Learning from a nanobody on an ArsR-family regulator

The surface covered here is a helical, mostly greasy patch, rich in leucine, with a few polar residues and a positively charged lysine along it. It belongs to an ArsR family transcriptional regulator from Geobacteraceae, and the sequence shown may be only one domain of it. Proteins of this family typically bind DNA and switch genes off.

The binder is a nanobody, a single antibody domain that reaches its target mainly through three loops, CDR1, CDR2 and CDR3. Its residues are counted straight along the chain, not by an antibody numbering scheme. Every structure and every binding outcome below comes from a structure prediction model, not from a laboratory measurement.

Target sequence: MDSHKSIAHLLKILGHPIRLKILLSMVNESKSVKNISEYLGLKQTTVSKHVALLKMNGIIEGKRNSSAMHYAIINSQAKKLINSLVCNTTQTNNVI

Starting binder sequence: QVQLQESGGGLVQPGGSLRLSCAASGSTDSTYLTGWYRQAPGKQREPVAISAYNGHAAYAEPVKGRFTISRDNAQNKVYLQMNSLKPEDTAVYYCWLLEIKNLKESWGQGTQVTVSS

Backbone model:
Amino acid sequence: MDSHKSIAHLLKILGHPIRLKILLSMVNESKSVKNISEYLGLKQTTVSKHVALLKMNGIIEGKRNSSAMHYAIINSQAKKLINSLVCNTTQTNNVI
Amino acid sequence: QVQLQESGGGLVQPGGSLRLSCAASGSTDSTYLTGWYRQAPGKQREPVAISAYNGHAAYAEPVKGRFTISRDNAQNKVYLQMNSLKPEDTAVYYCWLLEIKNLKESWGQGTQVTVSS
Repeated sequence: MDSHKSIAHLLKILGHPIRLKILLSMVNESKSVKNISEYLGLKQTTVSKHVALLKMNGIIEGKRNSSAMHYAIINSQAKKLINSLVCNTTQTNNVI
Repeated sequence: QVQLQESGGGLVQPGGSLRLSCAASGSTDSTYLTGWYRQAPGKQREPVAISAYNGHAAYAEPVKGRFTISRDNAQNKVYLQMNSLKPEDTAVYYCWLLEIKNLKESWGQGTQVTVSS
């Protein structure tokens, strides 16, 4: 999947509340479906569905870490967008 | 815990403008994302515009250049200025807020926007 998608296209994929929360939950570290499910209080089946969509669109990628698949954001525009959404410091972070 | 109240919806002719407002009550001093989603009849709810706490915004492709999200953090209000409205913009518009610390979201009740000649 091409990682250079437009910001507007990324918002269509990332702007679903569940997918947005999934990405926000992993902004600082990779997480498994189980970790995400527990962190967000969502069913694993729901998380797995949205993780699959994010992976299919080249937004995240999984790597096996000993006993489970852990996912991290790999798309540079998506990472930039997510980081800009969580940045609280108005003086030091000028992202998007 | 956070309650959202939208206002400013209504009926407008194509090419017209509306300004939606959303007031948040019960919010803490914590950082939050806010924005607008919309749902047209028979369609899924979709993002329109999302604003970070510092005012940086992202827009859906169909509204880019026509809609502007803004926020007043001192009054805990968010606005959506909608210009050059088209019949395709007809939908219920929902205010949305996500507290970053706990990832808890809140939704308003929705306000109807109808663009019709």

On the target, L11, L20, L24, L81 and L85 supply much of the greasy surface, with G15, P17, Y39 and L40 also in reach. The polar character comes from S84 and N88, and the positive charge from K21.

In the starting model, L33 in CDR1 and A52 in CDR2 rest on target L85, while I50 in CDR2 meets L11. In CDR3, W96 covers L20, L98 lies along K21, and L103 packs against L24, S25, Y39 and L40. Framework residues help too: Y37 hydrogen-bonds to the backbone of G15, P47 touches L11 and G15, E61 meets A8, and W107 meets P17. Each candidate below changes one or two residues of the best design so far.

Problem: The first candidate carries T31S in CDR1 and N54D in CDR2. T31 hydrogen-bonds to target N88 and rests against it; N54 only grazes C87. Tell me plainly whether this pair helps or harms the binder's predicted binding.

Solution: Harms, and by a large margin in the prediction, so the starting design stays the best so far. The model finds no placement of this variant that can be trusted, so there are no new contacts to read. Serine keeps the hydroxyl group of threonine, and the old contacts do not explain so large a drop.

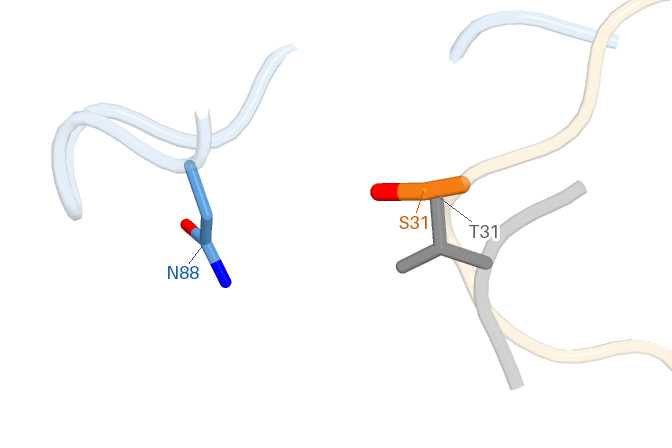
Close-up of T31S beside target N88, with the old side chain in gray, the new one in orange and the target in blue. These views use one predicted model apiece and draw its polar contacts as dashes; the text goes by what most predictions agree on, which may be fewer bonds.

Problem: Next come L33P in CDR1 and L98F in CDR3. L33 sits on target L85, and L98 lies against K21. Is this pair something I'd regret ordering, binding-wise?

Solution: Probably; predicted binding gets much worse, and the best design so far is unchanged. Again the model gives no reliable placement. Both substitutions alter the size and shape of a side chain in direct contact, which may spoil the fit, but the pair cannot say which one matters more.

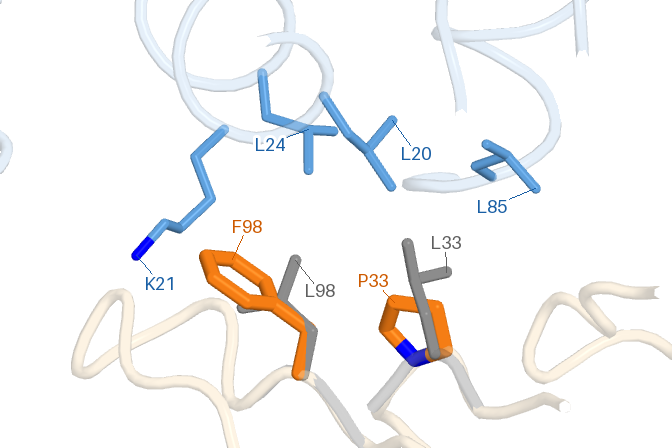
Close-up of L98F and L33P laid onto the earlier design's pose, near target L20, K21, L24 and L85.

Problem: This candidate combines I50F in CDR2 with I100V in CDR3. I50 packs against target L11, while I100 makes only slight contact with V86. Describe the predicted binding consequence.

Solution: Decline, as predicted, though not among the steepest. The best design so far stands. No dependable contacts can be listed for F50 or V100. Phenylalanine is bulkier than isoleucine and may crowd the space near L11, but valine's part in the loss remains unknown.

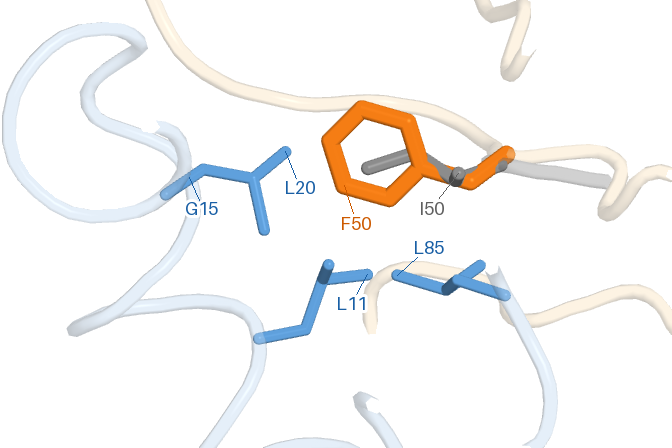
Close-up of I50F with target L11, G15, L20 and L85.

Problem: Here L33K in CDR1 is joined by N54K in CDR2. L33 covers target L85, and N54 brushes C87. Would the two lysines make the binder better?

Solution: Probably not; it looks far worse in the prediction, and the best design so far is kept. The model cannot place the variant with any certainty. A likely reason is that L33K brings a positive charge to a greasy spot beside L85, where nothing repays the cost of burying it.

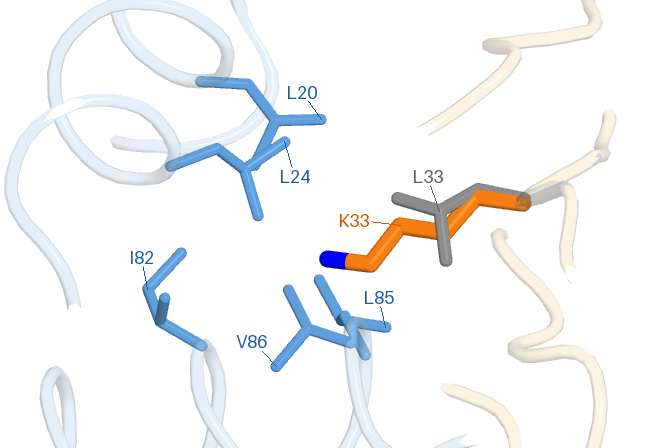
Close-up of L33K laid onto the earlier design's pose, with target L20, L24, I82, L85 and V86.

Problem: Two CDR3 residues change together, W96S and L98Y. W96 lies over target L20, and L98 runs along K21. Say whether this pair raises predicted binding.

Solution: It doesn't; it lowers predicted binding heavily, and the earlier design remains in place. No trustworthy contacts survive for S96 or Y98. Serine is small and polar, so it probably cannot replace the broad greasy face that tryptophan offers L20. How much of the loss belongs to L98Y is not settled.

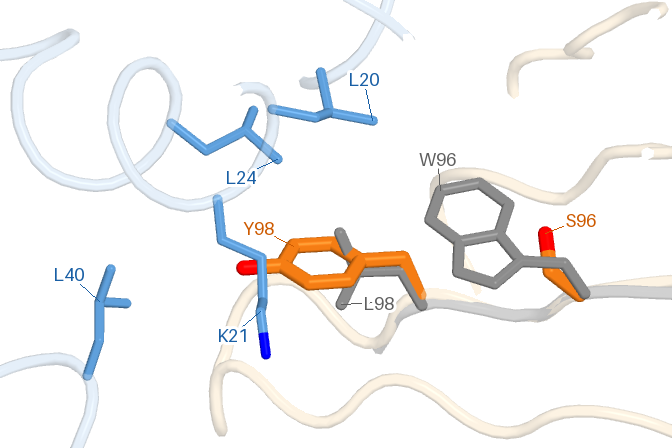
Close-up of L98Y and W96S laid onto the earlier design's pose, with target L20, K21, L24 and L40.

Problem: This candidate has A52S in CDR2 and L98R in CDR3. A52 rests on target L85, and L98 is in contact with K21. Could the pair strengthen the binder's predicted hold on the target?

Solution: No, the model expects weaker binding, and the predicted drop is large. The best design so far does not change. There is no firm placement to inspect. Arginine at 98 would set a positive charge near the positive K21, and that repulsion is a plausible cause, though A52S changes at the same time.

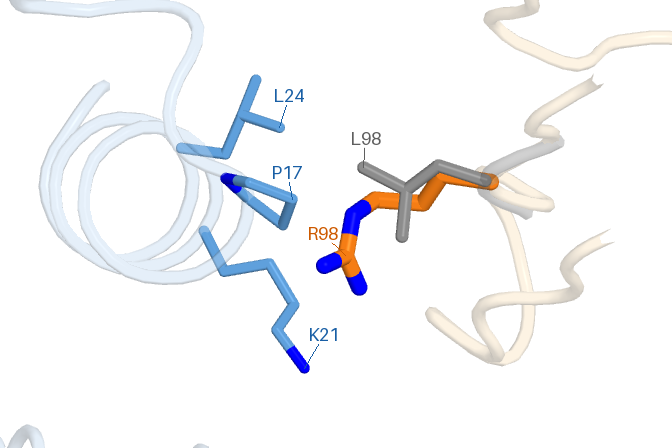
Close-up of L98R laid onto the earlier design's pose, near target P17, K21 and L24.

Problem: Now a single substitution, Y53H in CDR2. Y53 touches target N88 only lightly. Tell me plainly whether it helps or harms predicted binding.

Solution: Neither, really; predicted binding is about the same, and Y53 is retained. H53 now grazes L85 instead, and I50 loses its contact with L11 along the way. Since Y53 has so little contact to begin with, there is probably little to lose here.

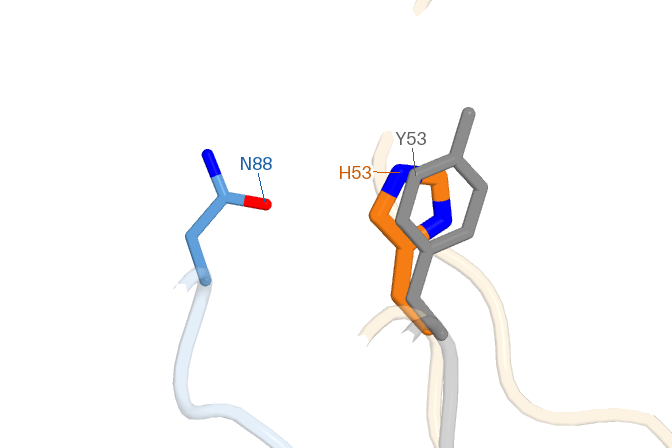
Close-up of Y53H with target N88.

Problem: The next candidate pairs N54S in CDR2 with E105D in CDR3. N54 skims target C87, and E105 skims P17 and K21. Is this something I'd regret ordering, binding-wise?

Solution: No, it improves predicted binding, and by a large step. Both substitutions are carried forward in the new best design so far. S54 still only skims C87, but D105 now rests against K21 and forms a salt bridge with it, a pairing of opposite charges. That pairing is the likeliest source of the gain, although the two substitutions are not tested apart.

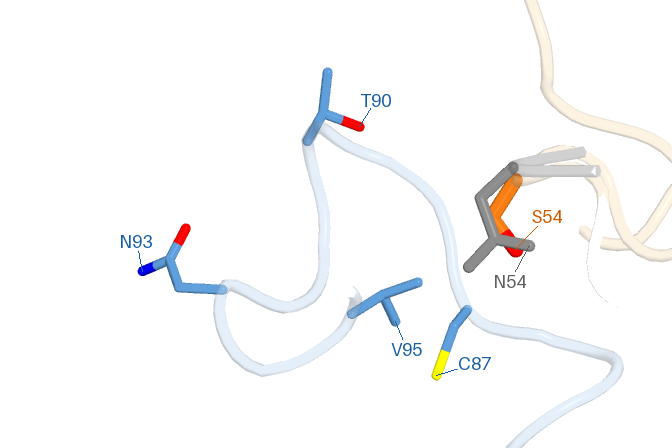
Close-up of N54S with target C87, T90, N93 and V95.

Problem: From this design, T31N in CDR1 and Y59K in CDR2 are tried together. T31 hydrogen-bonds to target N88, and Y59 lightly touches A8 and L11. Describe the predicted binding consequence.

Solution: None; the predictions put it level with the best design so far, which keeps T31 and Y59. N31 has no lasting contact with the target, K59 only grazes L11, and I50 comes away from L11. The hydrogen bond to N88 therefore looks dispensable, at least in this pairing.

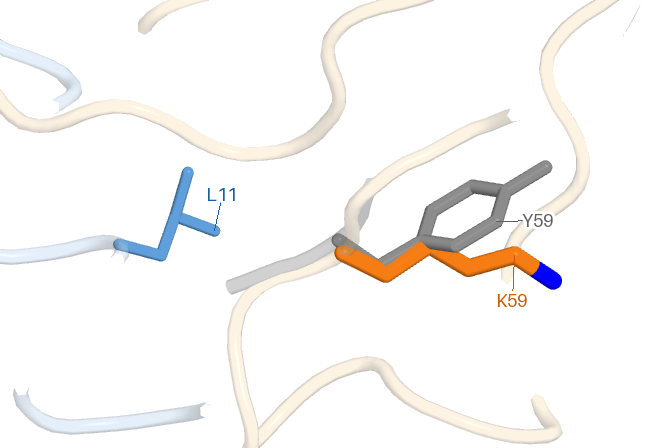
Close-up of Y59K with target L11.

Problem: One CDR2 residue changes, A58L. A58 makes faint contact with target L11 and L81. Would this substitution make the binder better?

Solution: Probably, yes; predicted binding improves clearly, and L58 joins S54 and D105 in the new best design so far. L58 now packs against L81, while I50 loses its contact with L11. Leucine is larger and greasier than alanine, so it can probably cover more of a greasy surface. Because A58L is the only substitution, the predicted gain belongs to it.

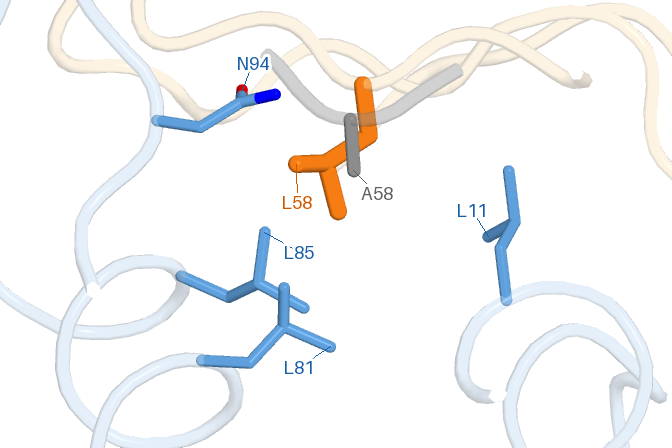
Close-up of A58L with target L11, L81, L85 and N94.

Problem: L33P in CDR1 returns, this time alone. L33 lies against target L85. Say whether it raises predicted binding.

Solution: It doesn't; it lowers predicted binding, and L33 stays. P33 still meets L85, so the listed contacts do not account for the loss. Proline has a smaller side chain than leucine and may simply fill the spot less well.

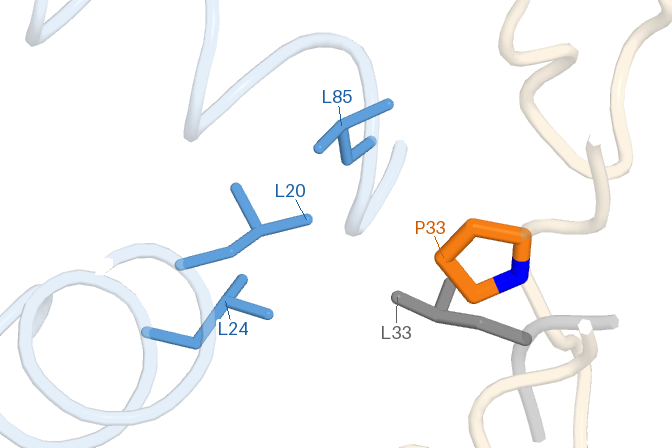
Close-up of L33P with target L20, L24 and L85.

Problem: Two CDR2 positions change, S54R and Y59F. S54 glances off target C87 and T89, and Y59 glances off L11. Could the pair boost the binder's predicted grip on the target?

Solution: No, predicted binding gets worse, and the best design so far is left as it is. R54 lightly touches N88, F59 lightly touches A8 and L11, and the whole binder shifts on the surface. Arginine is much larger than serine and may help cause that shift, but the pair does not prove it.

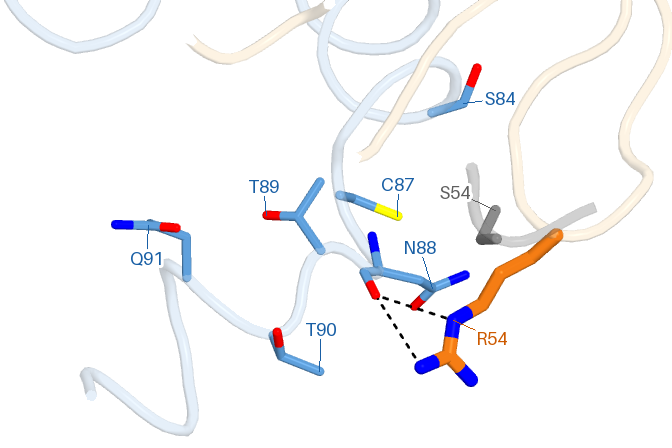
Close-up of S54R with target S84, C87, N88, T89, T90 and Q91.

Problem: This candidate has S54A in CDR2 and D105L in CDR3. S54 has only slight contact with target C87 and T89, whereas D105 holds K21 through a salt bridge. Tell me plainly whether the pair helps or harms predicted binding.

Solution: Harms, with a large predicted loss, so S54 and D105 both remain. The model has no reliable placement for the variant. Leucine carries no charge and cannot form a salt bridge with K21, which is the most natural explanation, though S54A may contribute.

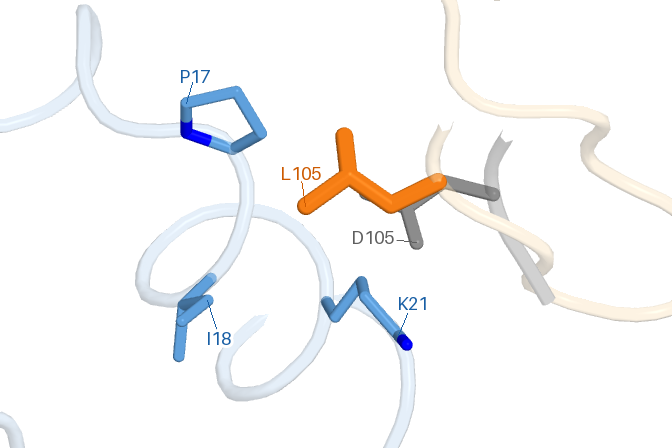
Close-up of D105L with target P17, I18 and K21.

Problem: S54L and A57P come next, both in CDR2. S54 brushes target C87 and T89; A57 has no lasting contact. Is this pair something I'd regret ordering, binding-wise?

Solution: Probably; predicted binding gets worse, and the best design so far holds. Yet contacts are gained: L54 packs against N88, and T31 now meets T89, while P57 still touches nothing steadily. Greasy leucine against polar asparagine is a poor match, which may be why the extra contact does not pay.

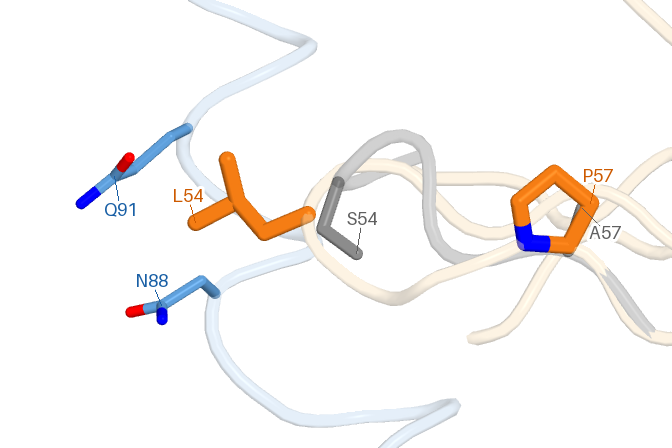
Close-up of S54L and A57P, with the old binder laid onto the new pose, near target N88 and Q91.

Problem: A single CDR2 substitution follows, Y59E. Y59 barely reaches target L11. Describe the predicted binding consequence.

Solution: None, according to the prediction, and Y59 is kept. E59 makes only light contact with A8 and L11. With so slight a contact before and after, the nature of this side chain probably matters little.

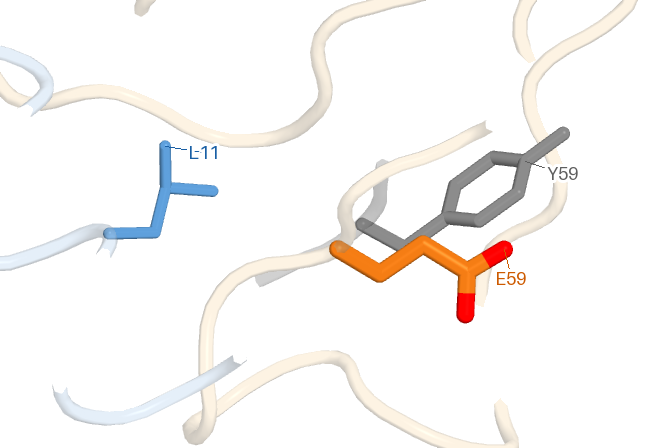
Close-up of Y59E with target L11.

Problem: Y53I in CDR2 is combined with D105R in CDR3. Y53 lightly touches target N88, and D105 forms its salt bridge with K21. Would the pair make the binder better?

Solution: Probably not; it looks far worse in the prediction, and neither substitution is adopted. The binder docks differently: I53 grazes L85, and the side chain of R105 hydrogen-bonds to the backbone of G15. The new bond does not seem to make up for the change. Exchanging a negative charge for a positive one near K21 turns attraction into repulsion, a likely cause of the loss.

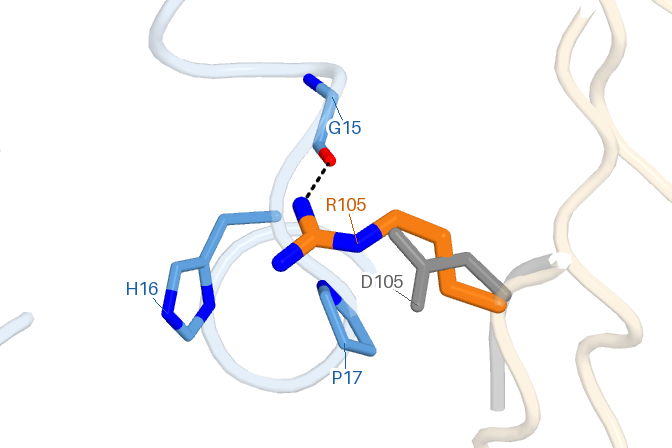
Close-up of D105R, with the old binder laid onto the new pose, near target G15, H16 and P17.

Problem: H56Y in CDR2 and I100L in CDR3 are tried together. H56 hydrogen-bonds to target S84, and I100 has slight contact with L24 and V86. Say whether the pair raises predicted binding.

Solution: It does, in the prediction, by a clear step, and both substitutions enter the new best design so far. Y56 now packs on S84 and L85, and L100 packs on V86. The large aromatic ring of tyrosine probably covers more of the greasy surface than histidine does, but the gain belongs to the pair.

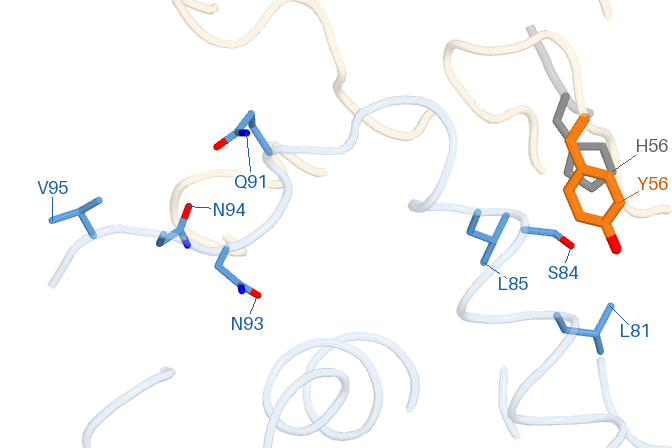
Close-up of H56Y with target L81, S84, L85, Q91, N93, N94 and V95.

Problem: Two acidic residues arrive, T31D in CDR1 and A52E in CDR2. In the current model T31 has no steady contact, and A52 rests on target L85. Could they strengthen the binder's predicted hold?

Solution: No, the prediction is for much weaker binding; T31 and A52 stay. D31 lightly touches T89, and E52 still meets L85, but the binder shifts and Y56 loses its contact with L85. A negative charge pressed against greasy L85 is a probable source of trouble, though T31D cannot be ruled out.

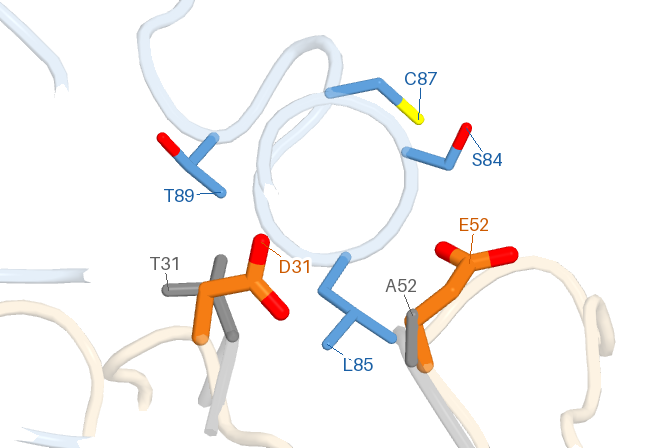
Close-up of A52E and T31D with target S84, L85, C87 and T89.

Problem: The CDR3 pair L98S and K101I is tried. L98 packs along target K21, and K101 has no lasting contact. Tell me plainly whether it helps or harms predicted binding.

Solution: Harms, again with a large predicted loss, and the best design so far keeps L98 and K101. No dependable placement comes out of the model. Serine is probably too small to replace leucine's cover over K21, while the effect of K101I is unknown.

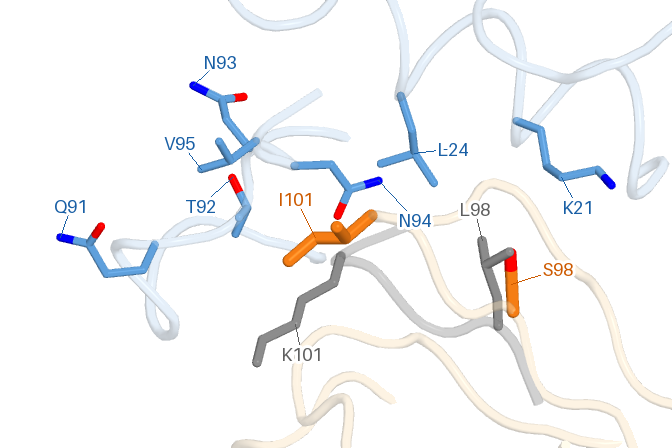
Close-up of L98S and K101I laid onto the earlier design's pose, with target K21, L24, Q91, T92, N93, N94 and V95.

The overall best is therefore the design carrying N54S, E105D, A58L, H56Y and I100L. It is predicted to bind far better than the starting binder.

Final binder sequence: QVQLQESGGGLVQPGGSLRLSCAASGSTDSTYLTGWYRQAPGKQREPVAISAYSGYALYAEPVKGRFTISRDNAQNKVYLQMNSLKPEDTAVYYCWLLELKNLKDSWGQGTQVTVSS

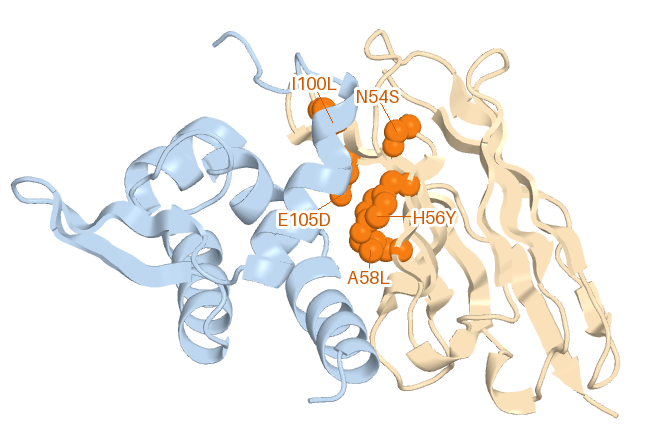
The whole final complex, with the target in pale blue, the binder in pale orange and the side chains that differ from the start as orange spheres.

What does this target want from a binder? Above all, the predictions favor greasy side chains of the right size over its leucines. Leucine at 58 has the clearest support, because it is tested alone. Tyrosine at 56 and leucine at 100 also look good, but only as a pair. Leucine at 33 is worth keeping: proline alone weakens predicted binding, and lysine fails in company with N54K. At 98, phenylalanine, tyrosine, arginine and serine all appear in heavily losing pairs, so leucine is the safe choice, although none is tested alone. Tryptophan at 96 and a small alanine at 52 have similar, less direct support.

K21 calls for a negative partner. Aspartate at 105 forms the salt bridge, and the pairs that put leucine or arginine there lose badly in the predictions. The contacts of Y37, P47, E61, L103 and W107 are never tested, and are sensibly left alone.

Some positions are forgiving. Position 59 accepts glutamate, and position 53 accepts histidine, with no predicted change. Position 54 is less clear: serine belongs to a winning pair, while aspartate, lysine, arginine, alanine and leucine all sit in losing ones.

What the predictions say to avoid, then, is charge against L85, positive charge beside K21, and small polar replacements for the large greasy residues of CDR3. Nor is a new contact a gain in itself: L54 and R105 both make one, in candidates predicted to bind worse.